The chemical problem on this flavodoxin family protein is a surface crowded with charge. Acidic side chains and arginines sit side by side across helices, strands and loops, with a few hydrophobic residues among them, so a charge that suits one neighbor can repel the next.

Target sequence: MDMKVVVITGSGRRRGTSSYLADEFIRGCIENGNEVFRFDSAFMKVNPCIGCNRCRKEGICGWKDDFQTLVPHLLEADEVAFVTPVYYMCMTAQLKMTIDRMYQLEKTDGFRGDKKFIVLSSAWDCNESVFDPLMNTVKNFCKFLRWNYGGSVLAAGVDAREEIERTSYGRDAYELGRQQ

The starting design is a 68-residue minibinder: DEVERKLRALLRKVENGEALTKEEVREFFRLRRAYLDTLPDDAPPPSIGSSSDVGDVSRAYRQNLRKQ

Computed backbone of the complex, before any changes:
Amino acid sequence: MDMKVVVITGSGRRRGTSSYLADEFIRGCIENGNEVFRFDSAFMKVNPCIGCNRCRKEGICGWKDDFQTLVPHLLEADEVAFVTPVYYMCMTAQLKMTIDRMYQLEKTDGFRGDKKFIVLSSAWDCNESVFDPLMNTVKNFCKFLRWNYGGSVLAAGVDAREEIERTSYGRDAYELGRQQ
Amino acid sequence: DEVERKLRALLRKVENGEALTKEEVREFFRLRRAYLDTLPDDAPPPSIGSSSDVGDVSRAYRQNLRKQ
């Protein structure tokens, strides 16, 4: 394919299980001929949205941080993927801060509609219902933006890199990437 | 170290405008993972293995596909 894919991660753990899923998904995307921009929220300087509405009043957000590097990629993207562990029932705080900053793009041409949306996540809990609050949140986000939900990899029962490597979840993430 | 050296060598190919093969893309991800796994989680973002490098590798591989 000849698509532009943005992958936004939320983990602050370099050896994290969701980071492994991101690596495998991205490798699949690239091997299928897609251009990829990866944004690792937890390792970037992203300030939280403070609700000031400066973006609506003045046309630009007041924060001058790493989120600005993500903006052109989000506008040009054919696909957006969120990759996060489950931290305390949902995504990491770092990913949520990046998502909140997208409010500035809501009225900008190219942001809403016509994008595919992918979710990859991992959790130490073996009970697959651990993903329910996360998936409800991100699917409602997807629907609100009129993006097209394109699937997920939800890796339950994994806490360490070595554990997830012994499962099929890495292959599932790679194959999902290859389908893009 | 050896992982970092090999990773830098691959990235120099990309900086020089050389296309990457599928095998070189796989090697990049293996080396990047091995390199990043050596860093403490609170270390500053490294200059190699970054999001920019992933983007550059993706473009270098697309360049190879165009030549085929």
């Amino acid at each position: 394919m000849d698509m532009k894919v943005v992958v936004i991660t939320g983990s602050g753990r370099r050896r994290g299980t969701s980071s492994y899923l991101a690596d495998e998904f991205i490798r699949g995307c690239i091997e299928n001929g897609n251009e990829v921009f990866r944004f690792d929220s937890a390792f970037m300087k992203v300030n939280p949205c403070i609700g000031c509405n400066r973006c609506r009043k003045e046309g630009i957000c007041g924060w001058k941080d790493d989120f600005q590097t993500l903006v052109p990629h989000l506008l040009e993207a054919d696909e957006v993927a969120f990759v996060t562990p489950v931290y305390y029932m949902c995504m990491t705080a770092q990913l949520k801060m990046t998502i909140d900053r997208m409010y500035q793009l809501e009225k900008t041409d190219g942001f809403r509609g016509d994008k595919k949306f992918i979710v990859l996540s991992s959790a130490w809990d073996c009970n697959e219902s651990v993903f329910d609050p996360l998936m409800n949140t991100v699917k409602n986000f997807c629907k609100f933006l009129r993006w097209n939900y394109g699937g997920s990899v939800l890796a339950a029962g994994v806490d360490a890199r070595e554990e997830i490597e012994r499962t099929s979840y890495g292959r599932d993430a790679y194959e999902l990437g290859r389908q893009q | 170290d050896e992982v970092e050296r090999k990773l830098r060598a691959l990235l120099r190919k990309v900086e020089n405008g050389e296309a990457l093969t599928k095998e070189e893309v796989r090697e990049f991800f293996r080396l990047r993972r091995a390199y990043l796994d050596t860093l403490p989680d609170d270390a500053p973002p490294p200059s190699i293995g970054s999001s920019s490098d992933v983007g550059d590798v993706s473009r270098a591989y697309r360049q190879n596909l165009r030549k085929q």

All structures and binding outcomes here come from computation, and none has been measured.

## Mutant 1: R32M

Binder R32, in helix 2, forms a salt bridge with target D23 and lies near target R38. The predicted effect of R32M is strongly negative. No reliable bound arrangement emerges, but losing the bridge presumably costs more than relieving the repulsion from R38 saves.

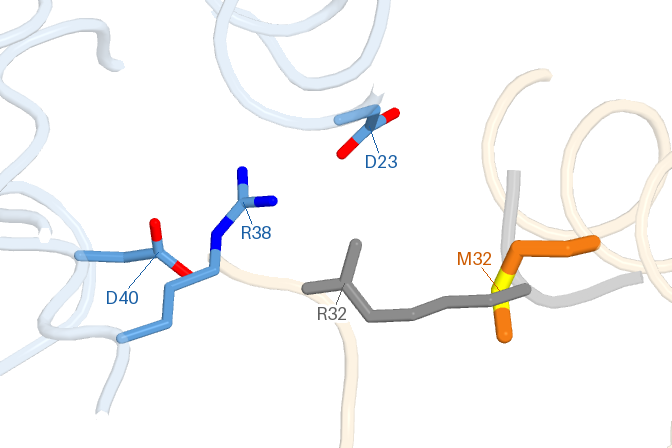
R32M overlaid on the earlier pose near target D23, R38 and D40, with the old side chain gray, the new one orange and target residues blue. These views use one predicted model apiece and draw its polar contacts as dashes; only those that persist from model to model count as bonds in the text.

## Mutant 2: V54I

Binder V54, in helix 3, only grazes target I26, I30 and V36. After V54I, the binder is predicted to bind tighter. I54 rests against target V36 and R38, and binder P45 picks up target F43. The extra carbon probably fills space beside this hydrophobic patch. V54I is carried forward.

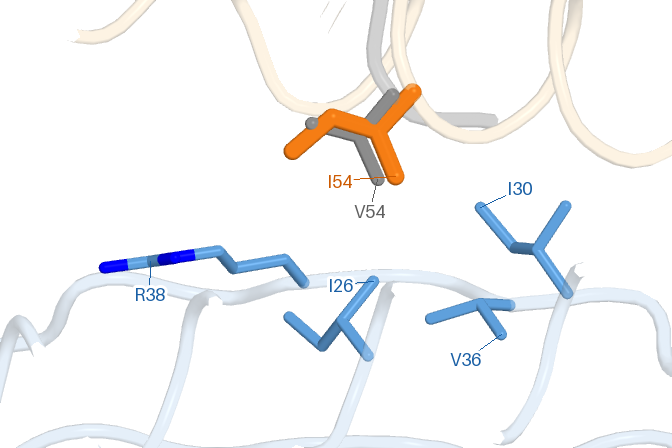
V54I with target I26, I30, V36 and R38.

## Mutant 3: D37N

Binder D37, in helix 2, touches target R15 and pairs with target R161. The modeled complex suggests that D37N loosens binding. N37 hydrogen-bonds to R15, but the R161 bridge is gone, as is the one from binder R33 to target D23. Since the shape hardly changes, charge is the likely difference.

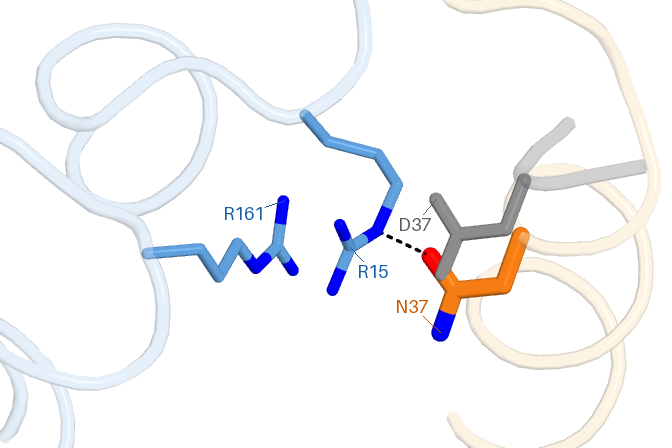
D37N with target R15 and R161.

## Mutant 4: L39Y

Binder L39, in a loop, leans on target R14. The L39Y variant is predicted to bind about as tightly as the best design so far. Y39 hydrogen-bonds to target R15 through its backbone, and binder D41 gains a bridge to target R13 while binder R33 loses target D23. These changes may cancel, and L39 stays.

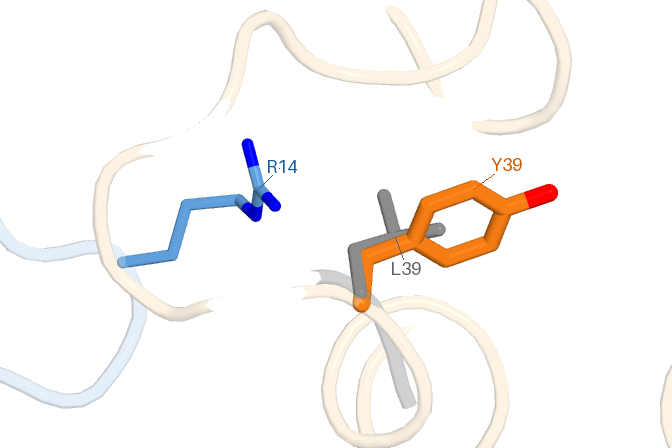
L39Y beside target R14.

## Mutant 5: L39E+R62K

Binder L39 contacts target R14, while binder R62, in helix 3, bridges target D2 and E35. Against the best design so far, L39E+R62K is a predicted tie. K62 preserves both bridges, and E39 makes the same backbone bond as Y39, suggesting that side chain 39 matters little. Neither mutation is kept.

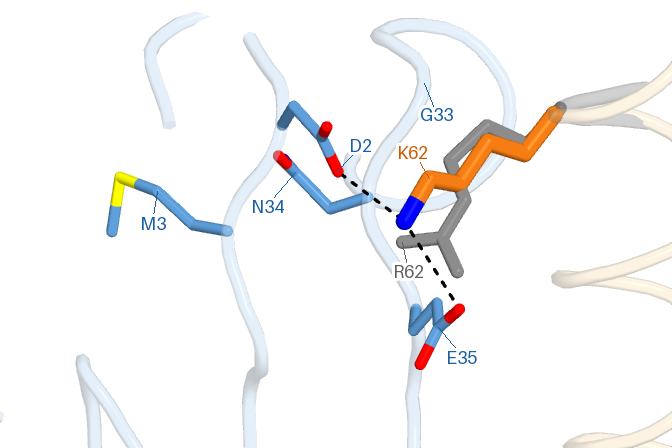
R62K with target D2, M3, G33, N34 and E35.

## Mutant 6: D37W+P45N

Binder D37 sits against target R15 and R161, and binder loop residue P45 meets target F43. My guess from the modeling is that D37W+P45N greatly weakens binding. The complex has no dependable pose. A bulky ring replacing the acid and a polar group replacing proline could each be responsible.

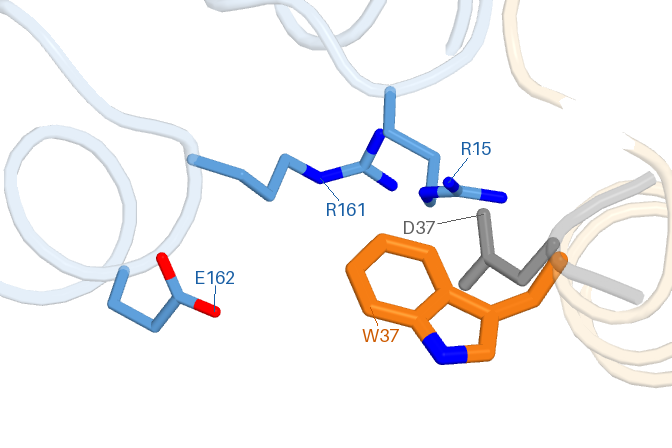
D37W with target R15, R161 and E162.

## Mutant 7: K22L+R62Q

Binder K22, in helix 2, touches target E31 but lies close to the positive target R178. Binder R62 bridges target D2 and E35. The computed effect of K22L+R62Q is strongly positive.

L22 keeps the E31 contact without a charge facing R178. Q62 hydrogen-bonds to D2 and the backbone of target G33, and still touches E35. Binder D41 also gains a bridge to target R13. Relief of repulsion is plausible, though this mutant cannot divide the credit. Both mutations are carried forward.

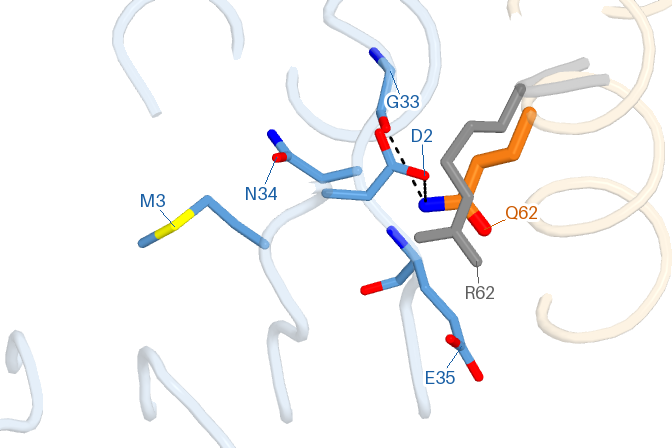
R62Q with target D2, M3, G33, N34 and E35.

## Mutant 8: R32K+D41H

Binder R32 pairs with target D23. Binder loop residue D41 bridges target R13 and hydrogen-bonds to the backbone of target R14 and R15. After R32K+D41H, the binder is expected to bind far more loosely. K32 retains its bridge, whereas H41 only brushes R14. That makes the lost acid a suspect, although lysine may also be an imperfect substitute for arginine.

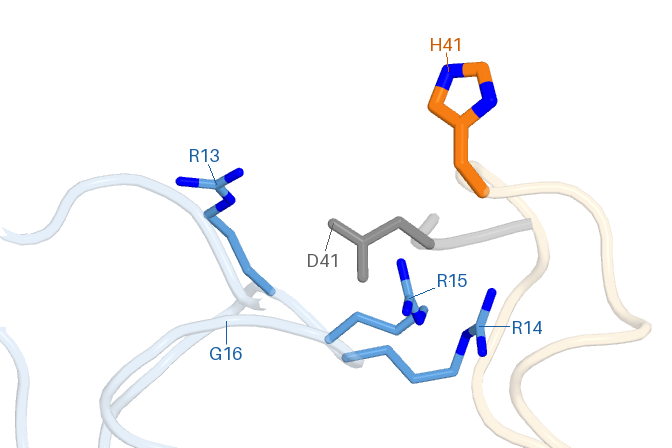
D41H with target R13, R14, R15 and G16.

## Mutant 9: S58I

Binder S58, in helix 3, nestles against target I30 and E35 and hydrogen-bonds to the backbone of target V36. The model suggests that S58I loosens binding drastically, and it yields no trustworthy pose. Isoleucine cannot replace the hydroxyl's bond and is probably too large for this spot.

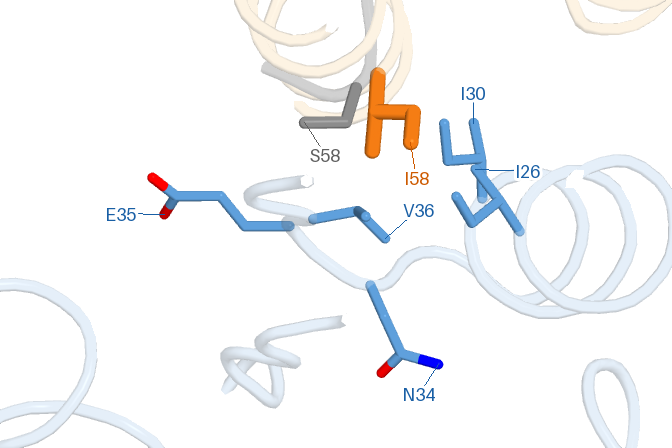
S58I overlaid on the earlier pose near target I26, I30, N34, E35 and V36.

## Mutant 10: D37Q

Binder D37 holds a salt bridge to target R161. The D37Q variant is predicted to bind less tightly than the best design so far. Q37 just skims target R15 and E165, and binder R33 trades target Y20 and E24 for E165. A longer amide apparently cannot replace the negative charge either.

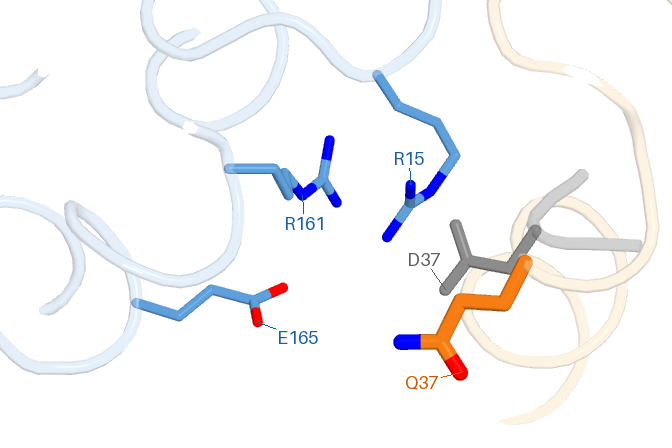
D37Q with target R15, R161 and E165.

## Mutant 11: S51A

Binder S51, in helix 3, touches target R38 and hydrogen-bonds to its backbone. Against the best design so far, S51A is a predicted win. A51 keeps the contact without that bond. Binder P40 gains a backbone bond to target R14, while binder D41 loses target R13 and R14.

The contacts do not readily explain the gain. Alanine may stabilize the helix or cost less to bury. S51A is carried forward.

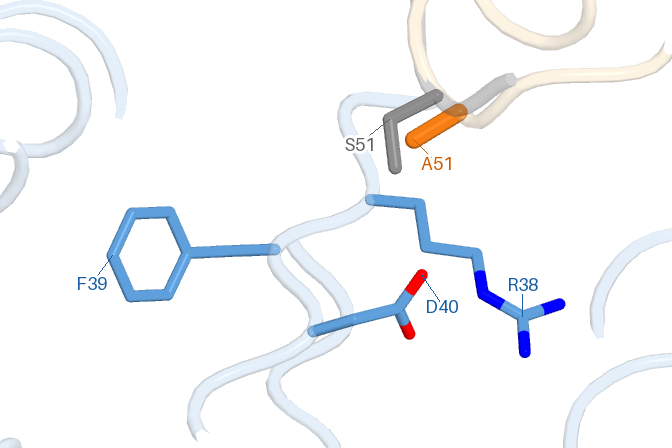
S51A with target R38, F39 and D40.

## Mutant 12: S52A+Q63A

Binder S52 and Q63, both in helix 3, make no lasting contact with the target. Going by the prediction, S52A+Q63A leaves binding about unchanged. Neither alanine reaches the target, which probably explains the tie, and neither is kept.

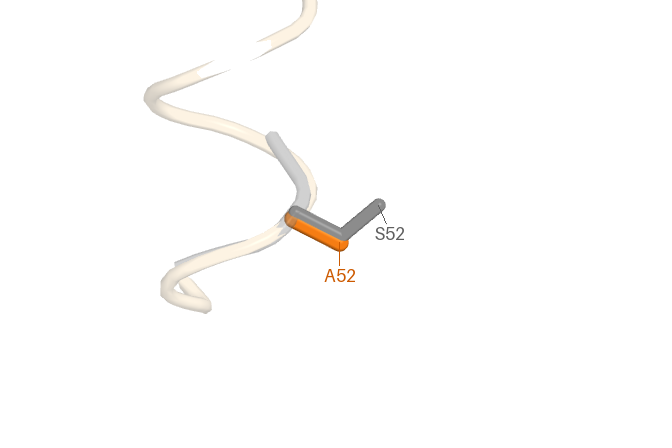
S52A, with no target residue close enough to draw.

## Mutant 13: K6R+S47A

Binder K6, in helix 1, and S47, in a loop, have no steady partners on the target. The computed effect of K6R+S47A is neutral. The replacements also stay clear of the interface, presumably leaving it undisturbed, and both are dropped.

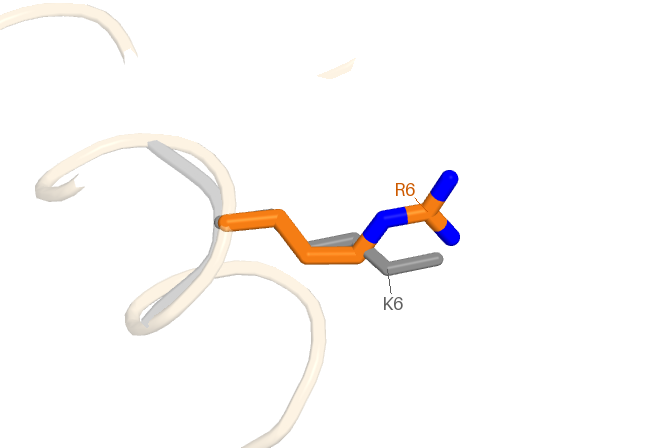
K6R, with no target residue in drawing range.

## Mutant 14: Q62R

Binder Q62 hydrogen-bonds to target D2 and G33 and lies against target E35. After Q62R, the binder is predicted to bind about as before. R62 restores the bridges to D2 and E35, while the binder D37 bridge to target R161 and the binder R33 bridge to target E24 disappear. Q62 stays, but the tie suggests that K22L supplied most of the gain in mutant 7.

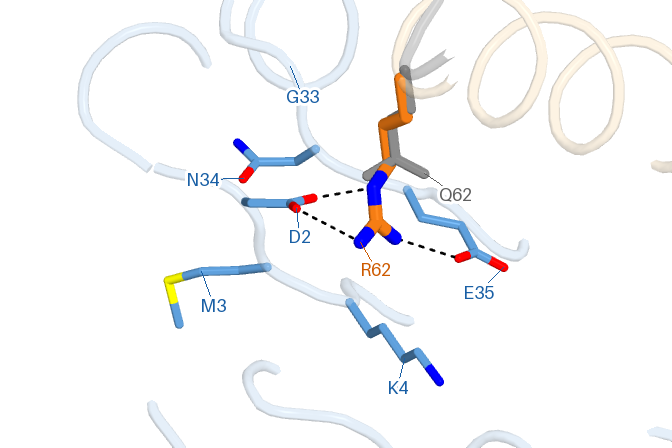
Q62R with target D2, M3, K4, G33, N34 and E35.

## Mutant 15: D37N+I54V

Binder D37 now bridges both target R15 and R161, and binder I54 lightly contacts target I26, I30, V36 and R38. The modeled complex suggests that D37N+I54V loosens binding greatly. N37 loses both bridges, and V54 no longer reaches V36 or R38. Given mutants 2 and 3, both mutations probably contribute.

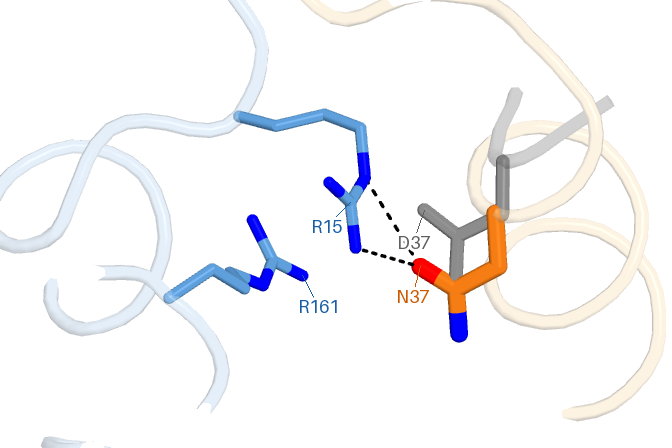
D37N with target R15 and R161.

## What this target wants

The best design overall carries K22L+S51A+V54I+R62Q and is predicted to bind far better than the start: DEVERKLRALLRKVENGEALTLEEVREFFRLRRAYLDTLPDDAPPPSIGSASDIGDVSRAYQQNLRKQ

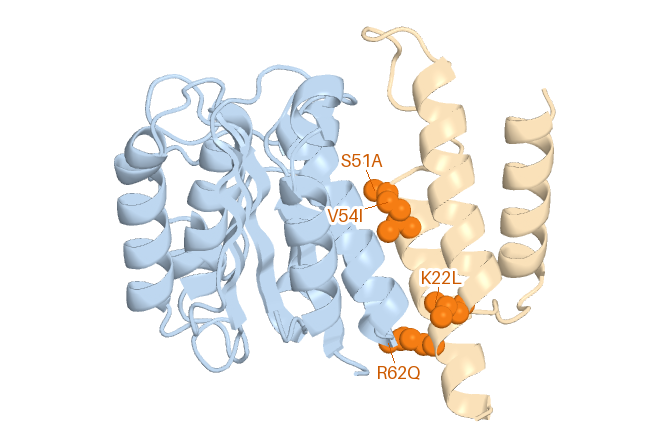
The final complex, with the target pale blue, the binder pale orange and side chains that differ from the start as orange spheres.

The predictions favor matching charge locally along binder helix 2: arginine at 32 for target D23, aspartate at 37 for target R15 and R161, and probably a neutral leucine at 22 near target R178. Binder D41 may also be worth preserving beside the target's arginine-rich loop. Binder R26, F29 and R33 contact target E31, the I26/I30 patch and Y20/E24 respectively, though none was mutated.

On binder helix 3, the predictions favor alanine at 51, isoleucine at 54 and a small hydrogen-bonding serine at 58. Position 62 appears to accept glutamine, arginine or lysine, and 39 seems permissive too. Mutations away from the interface bring no predicted gain. The main things to avoid are removing the charge at 32 or 37 and putting a bulky hydrophobic residue at 58.